The starting design is a nanobody of 121 residues, modelled against the bacterial toxin CcdB.

Target sequence: MARFDVYRNEHAASSKRFPYLLSVQSELLEDLRTCVVIPLGKAATVSGKPMEKLMPAVTLDGDTWVMYTPELAAVPVAILRKRVGNLQDQRHAILGAIDFLFSGI

Starting nanobody: QVQLVESGGGLVQAGGSLRLSCAASGFTSLVWRMEWYRQAPGKEREGVAEISSIGHGTRYADSVKGRFTISRDNAKNTVYLQMNSLKPEDTAVYYCNVVDEGMFSDQEPYWGQGTQVTVSA

The two are predicted to dock like this:
Amino acid sequence: MARFDVYRNEHAASSKRFPYLLSVQSELLEDLRTCVVIPLGKAATVSGKPMEKLMPAVTLDGDTWVMYTPELAAVPVAILRKRVGNLQDQRHAILGAIDFLFSGI
Amino acid sequence: QVQLVESGGGLVQAGGSLRLSCAASGFTSLVWRMEWYRQAPGKEREGVAEISSIGHGTRYADSVKGRFTISRDNAKNTVYLQMNSLKPEDTAVYYCNVVDEGMFSDQEPYWGQGTQVTVSA
């Protein structure tokens, strides 16, 4: 497990709304039984534009997804089975969203 | 507390129009679904239209497609159902609900009290 790895969300109750989970936890914490993730989803146009800084768009395999940063949560590492990519190349947007969530800057 | 208040029901002749409103107070969710349901006398409650902040956006029952439009005013936290070309079979009590659709929500819906729509021949 590496920071910014993306996993398929296999939780049936939420996987249609949030198909992917983005790991944002440091690799230095790999011995923990949980991992902090941010869900990825498609915002509907009827809800208006997502907040660009807090909820940035990221690209995964040519598709655009929105980070639902306020929905971050710790999940058991056991559910993170199907890795589909890594978003380290977009780390500035991801870290900016996390910083904004916690500090408002 | 979450409260939903439906309004805009009434009596209308077939072919007419009505606009239903559902004002939600005390509900603040980043990820949400709001729905209109209806229940005619002696029938089970059925889904009519849905609007969601994520995924497809809107969905409609086949019996109302092209006649009904669901929309939302984000600033007022209010959902509308524009009902055109009304038919006698549209006669029912119309209920709105709202669901928190966050990743770990229990997805328990909050319901309004309903508003009567009567379509005369």
């Amino acid at each position: 497990m590496a920071r910014f790895d993306v996993y398929r969300n296999e939780h049936a109750a939420s996987s249609k709304r949030f198909p992917y989970l983005l790991s944002v936890q440091s690799e230095l914490l790999e011995d923990l039984r949980t991992c902090v993730v941010i869900p990825l989803g498609k915002a509907a146009t009827v809800s208006g534009k997502p907040m660009e800084k807090l909820m940035p768009a990221v690209t995964l395999d040519g598709d655009t997804w929105v980070m639902y940063t306020p929905e971050l949560a710790a999940v058991p590492v056991a559910i993170l089975r199907k890795r589909v990519g890594n978003l380290q190349d977009q780390r500035h947007a991801i870290l900016g969203a996390i910083d904004f969530l916690f500090s408002g800057i | 507390q979450v409260q939903l208040v439906e309004s805009g029901g009434g009596l209308v002749q077939a072919g007419g129009s009505l606009r239903l409103s559902c004002a939600a107070s005390g509900f603040t969710s980043l990820v949400w679904r709001m729905e209109w349901y209806r229940q005619a006398p002696g029938k089970e409650r059925e889904g009519v239209a849905e609007i969601s902040s994520i995924g497809h956006g809107t969905r409609y029952a086949d019996s109302v497609k092209g006649r009904f439009t669901i929309s939302r005013d984000n600033a007022k936290n209010t959902v509308y159902l524009q009902m055109n070309s009304l038919k006698p079979e549209d006669t029912a009590v119309y209920y709105c609900n709202v669901v928190d659709e966050g990743m770990f929500s229990d997805q328990e819906p909050y319901w309004g009290q309903g508003t009567q729509v009567t379509v005369s021949a």

Residues are numbered sequentially along each chain, without antibody numbering. All three binding loops reach the target. In CDR1, L30 lies against target M55 and P70, V31 against F18, Y68 and E71, and W32 against S47. CDR2 follows the target's K42 to S47 stretch and also presses on R17, F18 and Y68. CDR3 engages target R17 and E71 and covers a hydrophobic patch formed by F18, L21, P39 and A73.

All structures here are computed, and every verdict on binding comes from a prediction about the interface, with nothing measured. Each design mutates the parent sequence, the best one so far, and is compared with it.

V31→L makes a much poorer predicted binder. The parent's valine nestles against target F18, Y68 and E71, whereas the leucine design cannot be placed with confidence. Both side chains are hydrophobic, so shape is the likely issue: leucine is longer and branches farther from the backbone.

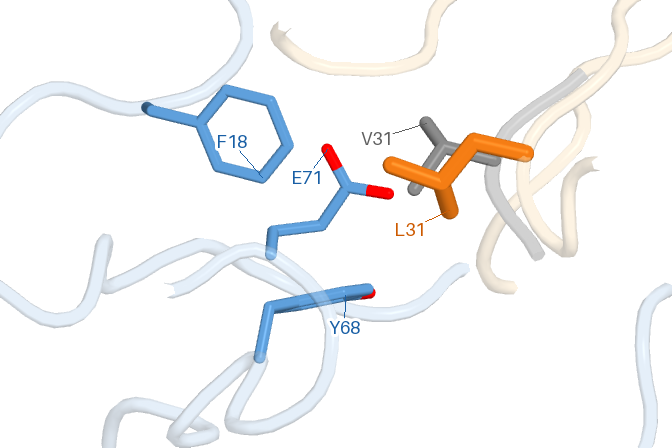
V31→L laid onto the parent's pose near target F18, Y68 and E71, with the old side chain gray, the new one orange and target residues blue. Only one of the repeated predictions is pictured each time, with dashes for its possible hydrogen bonds; the text goes by what most predictions agree on, which may be fewer bonds.

With S53→F + I54→L, predicted affinity decreases sharply. The backbone of binder S53 hydrogen-bonds to target A44 and S47, while I54 rests on R17, F18 and Y68. No reliable pose survives the mutations. A bulky ring could disturb the close backbone approach, and leucine could fit less well than isoleucine, but this pair cannot separate the two effects.

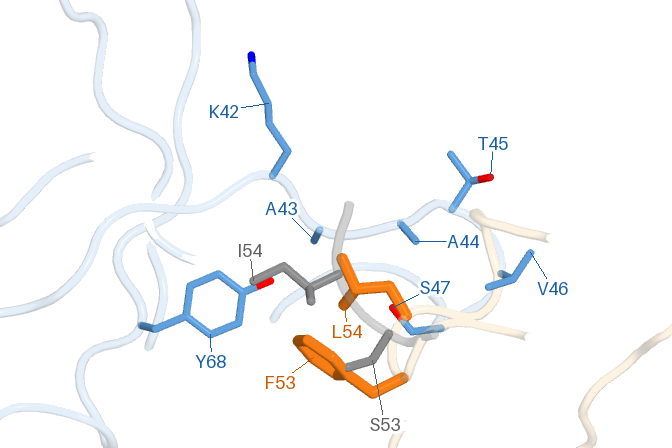
S53→F + I54→L superimposed on the parent's pose, with target K42 to S47 and Y68.

I51→L + S53→L ranks lower. In the parent, binder I51 contacts target V46, next to the hydrogen bonds made by S53. The mutant's placement is uncertain. It again puts a larger side chain at 53, which suggests crowding, though the reshaped residue at 51 may contribute.

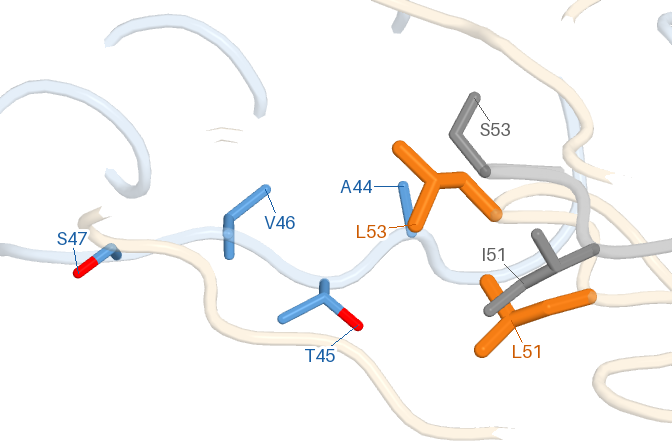
I51→L + S53→L beside target A44, T45, V46 and S47.

G55→F + G102→A is predicted to be severely damaging. Both binder glycines work through their main chain, G55 bonding to the backbone of target K42 and G102 to R17, and without them the model finds no convincing pose. Glycine allows tight approaches and unusual backbone angles, so either replacement could be responsible.

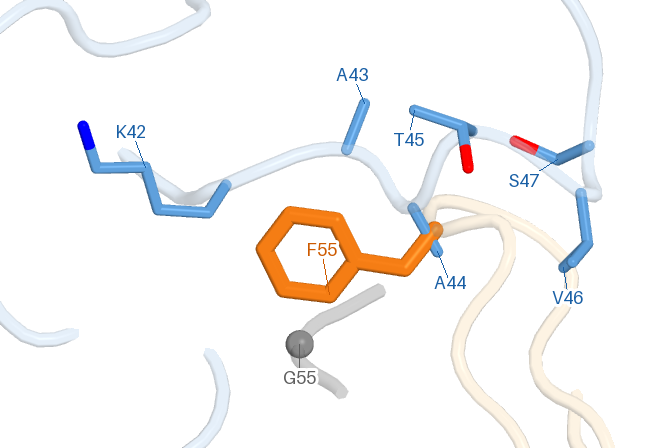
G55→F overlaid on the parent's pose, along target K42 to S47.

G55→R alone brings a large predicted loss. The parent's backbone bond to target K42 gives way to a complex with no dependable geometry. Arginine has the same main-chain bonding groups as glycine, so the likely trouble is that this spot lacks room for a side chain or needs a turn that glycine makes most easily.

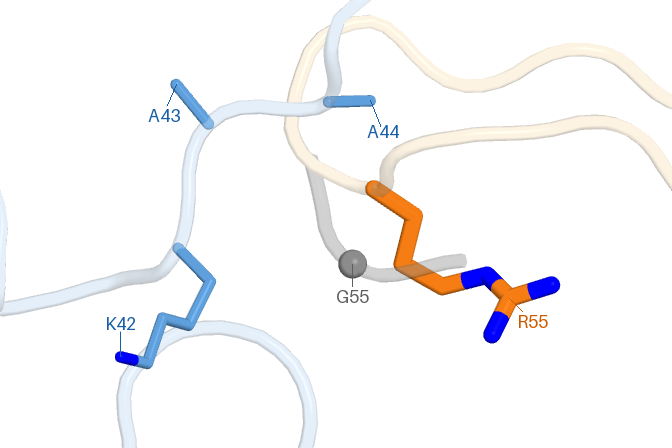
G55→R set onto the parent's pose beside target K42, A43 and A44.

The design carrying V31→R + G55→Q ranks far lower and has no trustworthy pose. A long, charged side chain replaces the valine against target F18, Y68 and E71, and the glycine facing K42 is lost again. Arginine might in principle pair with E71, but nothing here suggests that this offsets the added bulk.

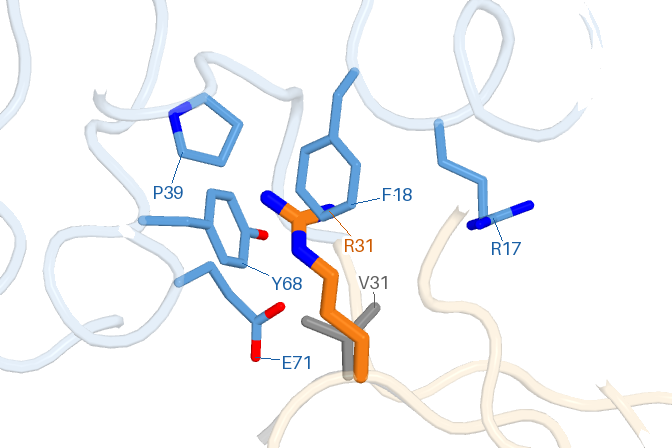
V31→R on the parent's pose, among target R17, F18, P39, Y68 and E71.

For S52→G + E101→N, the predicted loss is large. Binder S52 only grazes target A44 and V46, while E101 lies against R17, forming a salt bridge and a backbone hydrogen bond with it. The mutant's binding mode is unresolved. Neutral asparagine cannot form that salt bridge, a plausible cause, although glycine at 52 may also loosen CDR2.

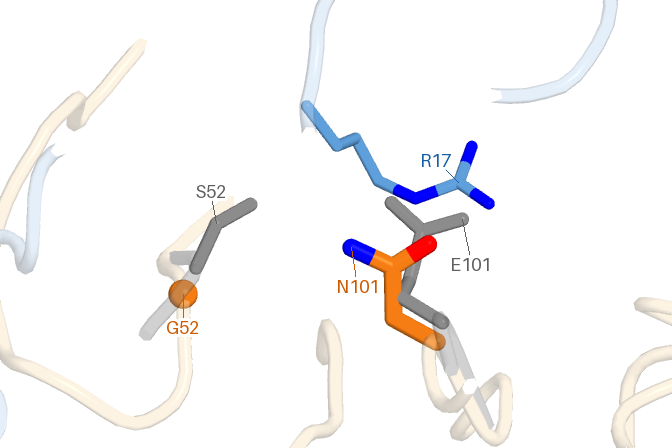
S52→G + E101→N mapped onto the parent's pose, with target R17.

E101→D + M103→F gives a better predicted binder and becomes the parent sequence. The shorter aspartate keeps every interaction that glutamate had with target R17. Phenylalanine retains methionine's contacts with F18, L21 and P39 and its backbone bond to E71, and adds S14 and A73. A broad, rigid ring plausibly fills this hydrophobic patch more fully, but the gain belongs to the two mutations together.

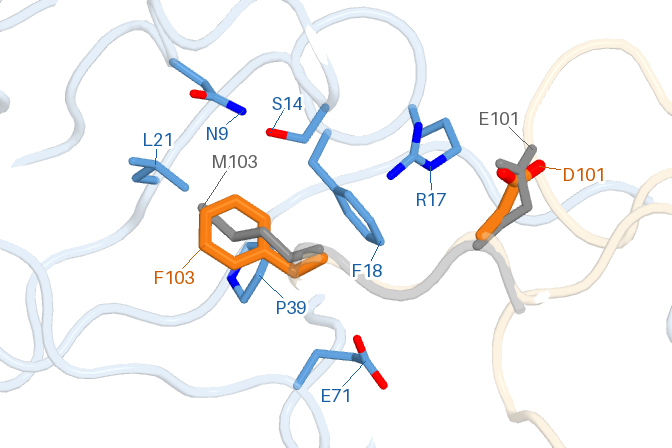
E101→D + M103→F with target N9, S14, R17, F18, L21, P39 and E71.

Predicted affinity decreases steeply with S52→Y + S53→F. The parent's serines lie by target A44, V46 and S47, the first touching lightly and the second hydrogen-bonded through its backbone. With two aromatic rings in their place, the pose is uncertain. A residue with few contacts does not necessarily have space to grow.

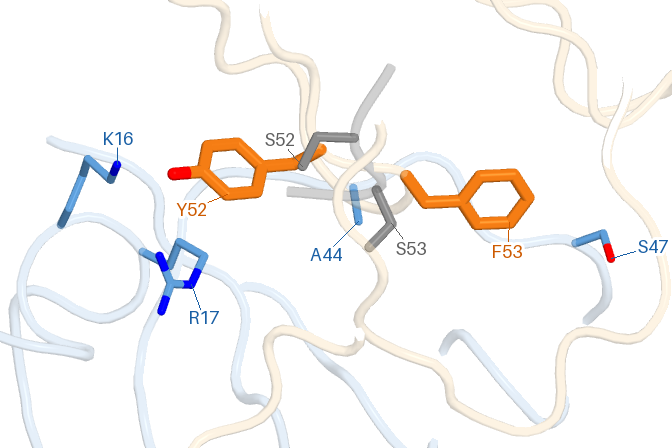
S52→Y + S53→F near target K16, R17, A44 and S47.

S53→I + D101→E is a far poorer predicted binder, with no well-defined pose. The parent bonds to target A44 and S47 through S53, and to R17 through D101. Since glutamate formed the salt bridge in the starting design, suspicion falls mainly on the branched isoleucine, though glutamate may be less suitable alongside F103.

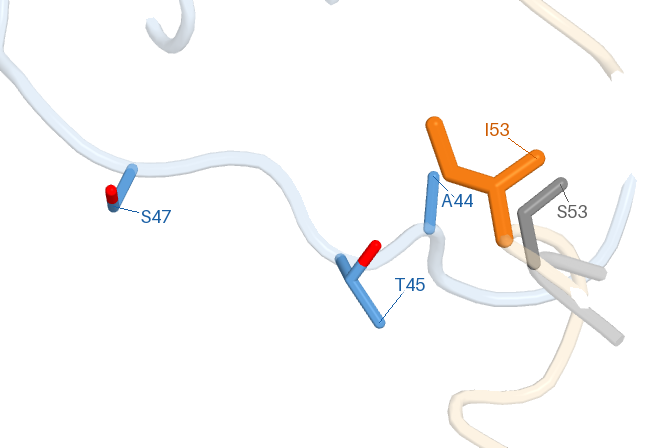
S53→I next to target A44, T45 and S47.

I51→V + F104→Y ranks higher, and both mutations are carried forward. Valine, one carbon smaller than isoleucine, still contacts target V46. Tyrosine stays against A73 and adds a hydrogen bond to the backbone of A74. That bond might help, as might the trimmer side chain at 51, but neither mutation is tested alone.

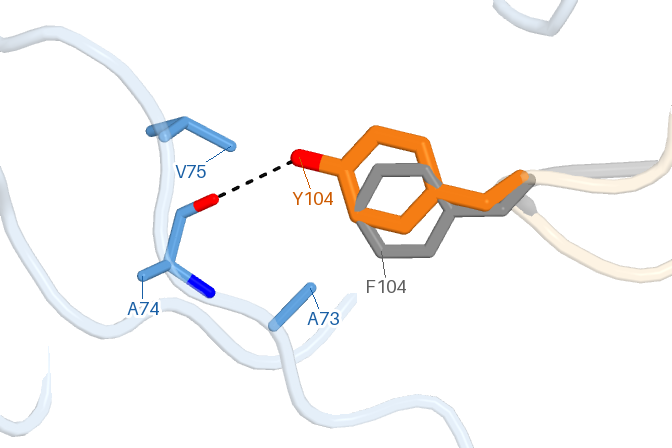
F104→Y beside target A73, A74 and V75.

D101→E + Q107→G is predicted to be highly damaging. In the parent, D101 holds target R17 and Q107 just brushes A13 and R17, while the mutant cannot be positioned reliably. The negative charge is preserved, so charge alone does not explain this. The longer acid may fit the altered CDR3 poorly, or glycine may make the loop too flexible.

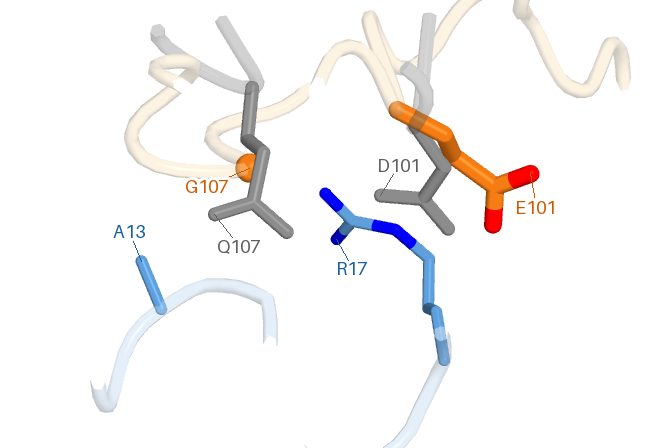
D101→E + Q107→G with target A13 and R17.

On its own, I54→L causes a large decrease in predicted affinity. Isoleucine sits against target R17, F18 and Y68, but its isomer yields no credible pose. The two have the same size and similar hydrophobicity, which points to a need for branching close to the backbone. This mutation could also have been enough to cause the earlier loss with S53→F.

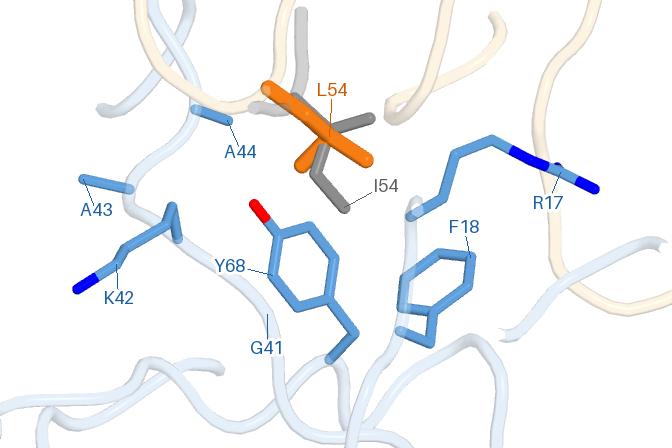
I54→L among target R17, F18, G41 to A44 and Y68.

D101→H ranks far below the parent. Aspartate's salt bridge, backbone bond and close contact with target R17 are replaced by an uncertain complex. Histidine is bulkier and mostly neutral, so this single mutation supports the inference that R17 wants an acidic partner, in line with the design containing asparagine.

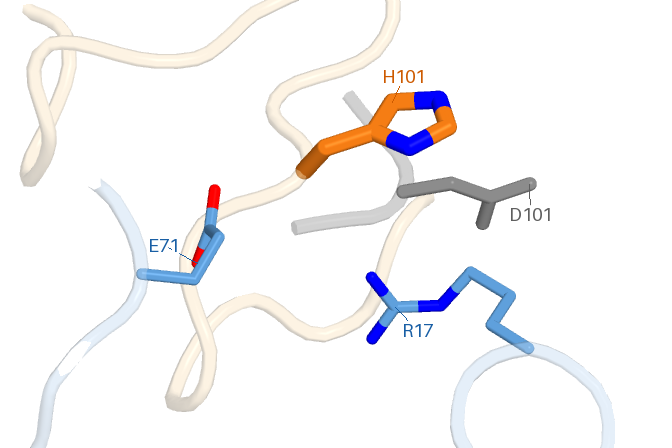
D101→H near target R17 and E71.

Y104→Q is predicted to be advantageous and enters the parent sequence. Glutamine keeps the contact with target A73 but loses tyrosine's hydrogen bond to A74, so the contacts do not explain the gain. They do show that neither this bond nor an aromatic ring at 104 is required in the model.

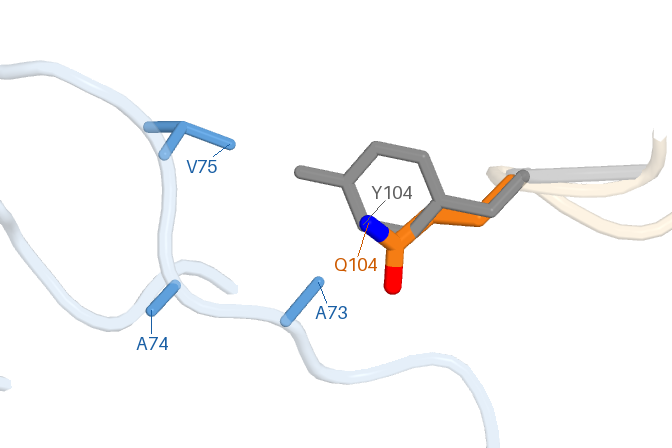
Y104→Q beside target A73, A74 and V75.

V31→W + G102→R produces a large predicted loss and leaves the pose in doubt. Tryptophan is far bigger than the valine that fits against target F18, Y68 and E71. Arginine replaces the glycine bonded to target R17, bringing bulk and a like charge close to it. Either could disrupt the interface.

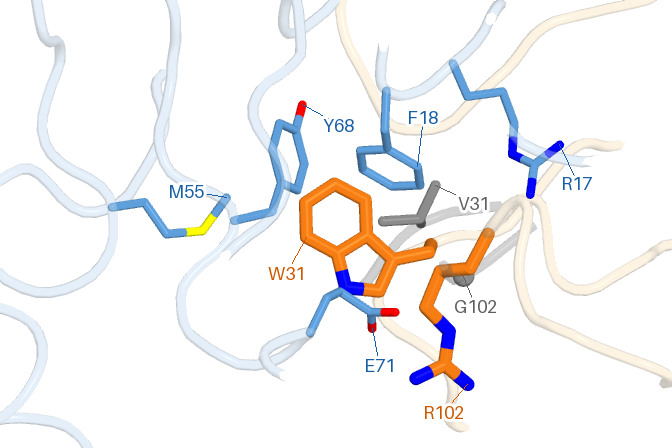
V31→W + G102→R laid onto the parent's pose, with target R17, F18, M55, Y68 and E71.

The best design overall differs from the start by I51→V + E101→D + M103→F + F104→Q. It is a far better predicted binder than the starting nanobody, and its interface is modelled with confidence.

Final nanobody: QVQLVESGGGLVQAGGSLRLSCAASGFTSLVWRMEWYRQAPGKEREGVAEVSSIGHGTRYADSVKGRFTISRDNAKNTVYLQMNSLKPEDTAVYYCNVVDDGFQSDQEPYWGQGTQVTVSA

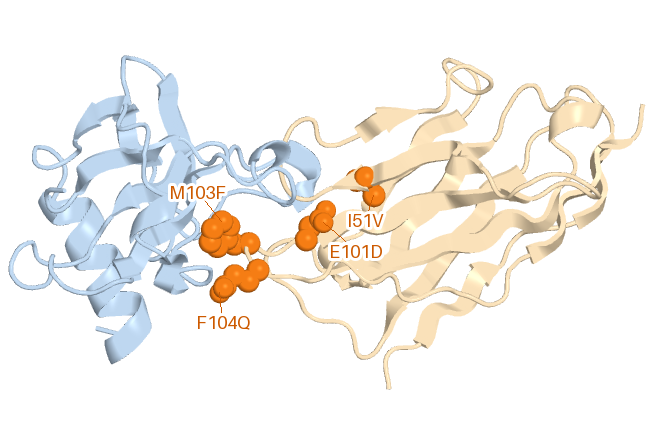
The whole final complex, with the target pale blue, the binder pale orange and the side chains that differ from the start as orange spheres.

Against this face of CcdB, the predictions favor a hydrophobic anchor with an acid nearby. Binder F103 covers target S14, F18, L21, P39, A73 and V75 in the final model, while D101 pairs with R17. Aspartate and phenylalanine are supported as a pair, and designs without an acid at 101 rank far lower. At binder position 104, against target A73, polar glutamine is preferred to tyrosine.

Around target F18 and Y68, the predictions favor exact shape: valine at binder 31 and isoleucine at 54, where even leucine is heavily penalized. Along target K42 to S47, they favor close backbone pairing, with glycine at binder 55, serine at 53 and a compact hydrophobic residue such as valine at 51. Binder S52 and G102 are also best left as they are, although they, like S53, are only ever mutated in combination. The changes to avoid are added bulk in these close-fitting stretches, altered branching at 31 or 54, and loss of the negative charge facing target R17.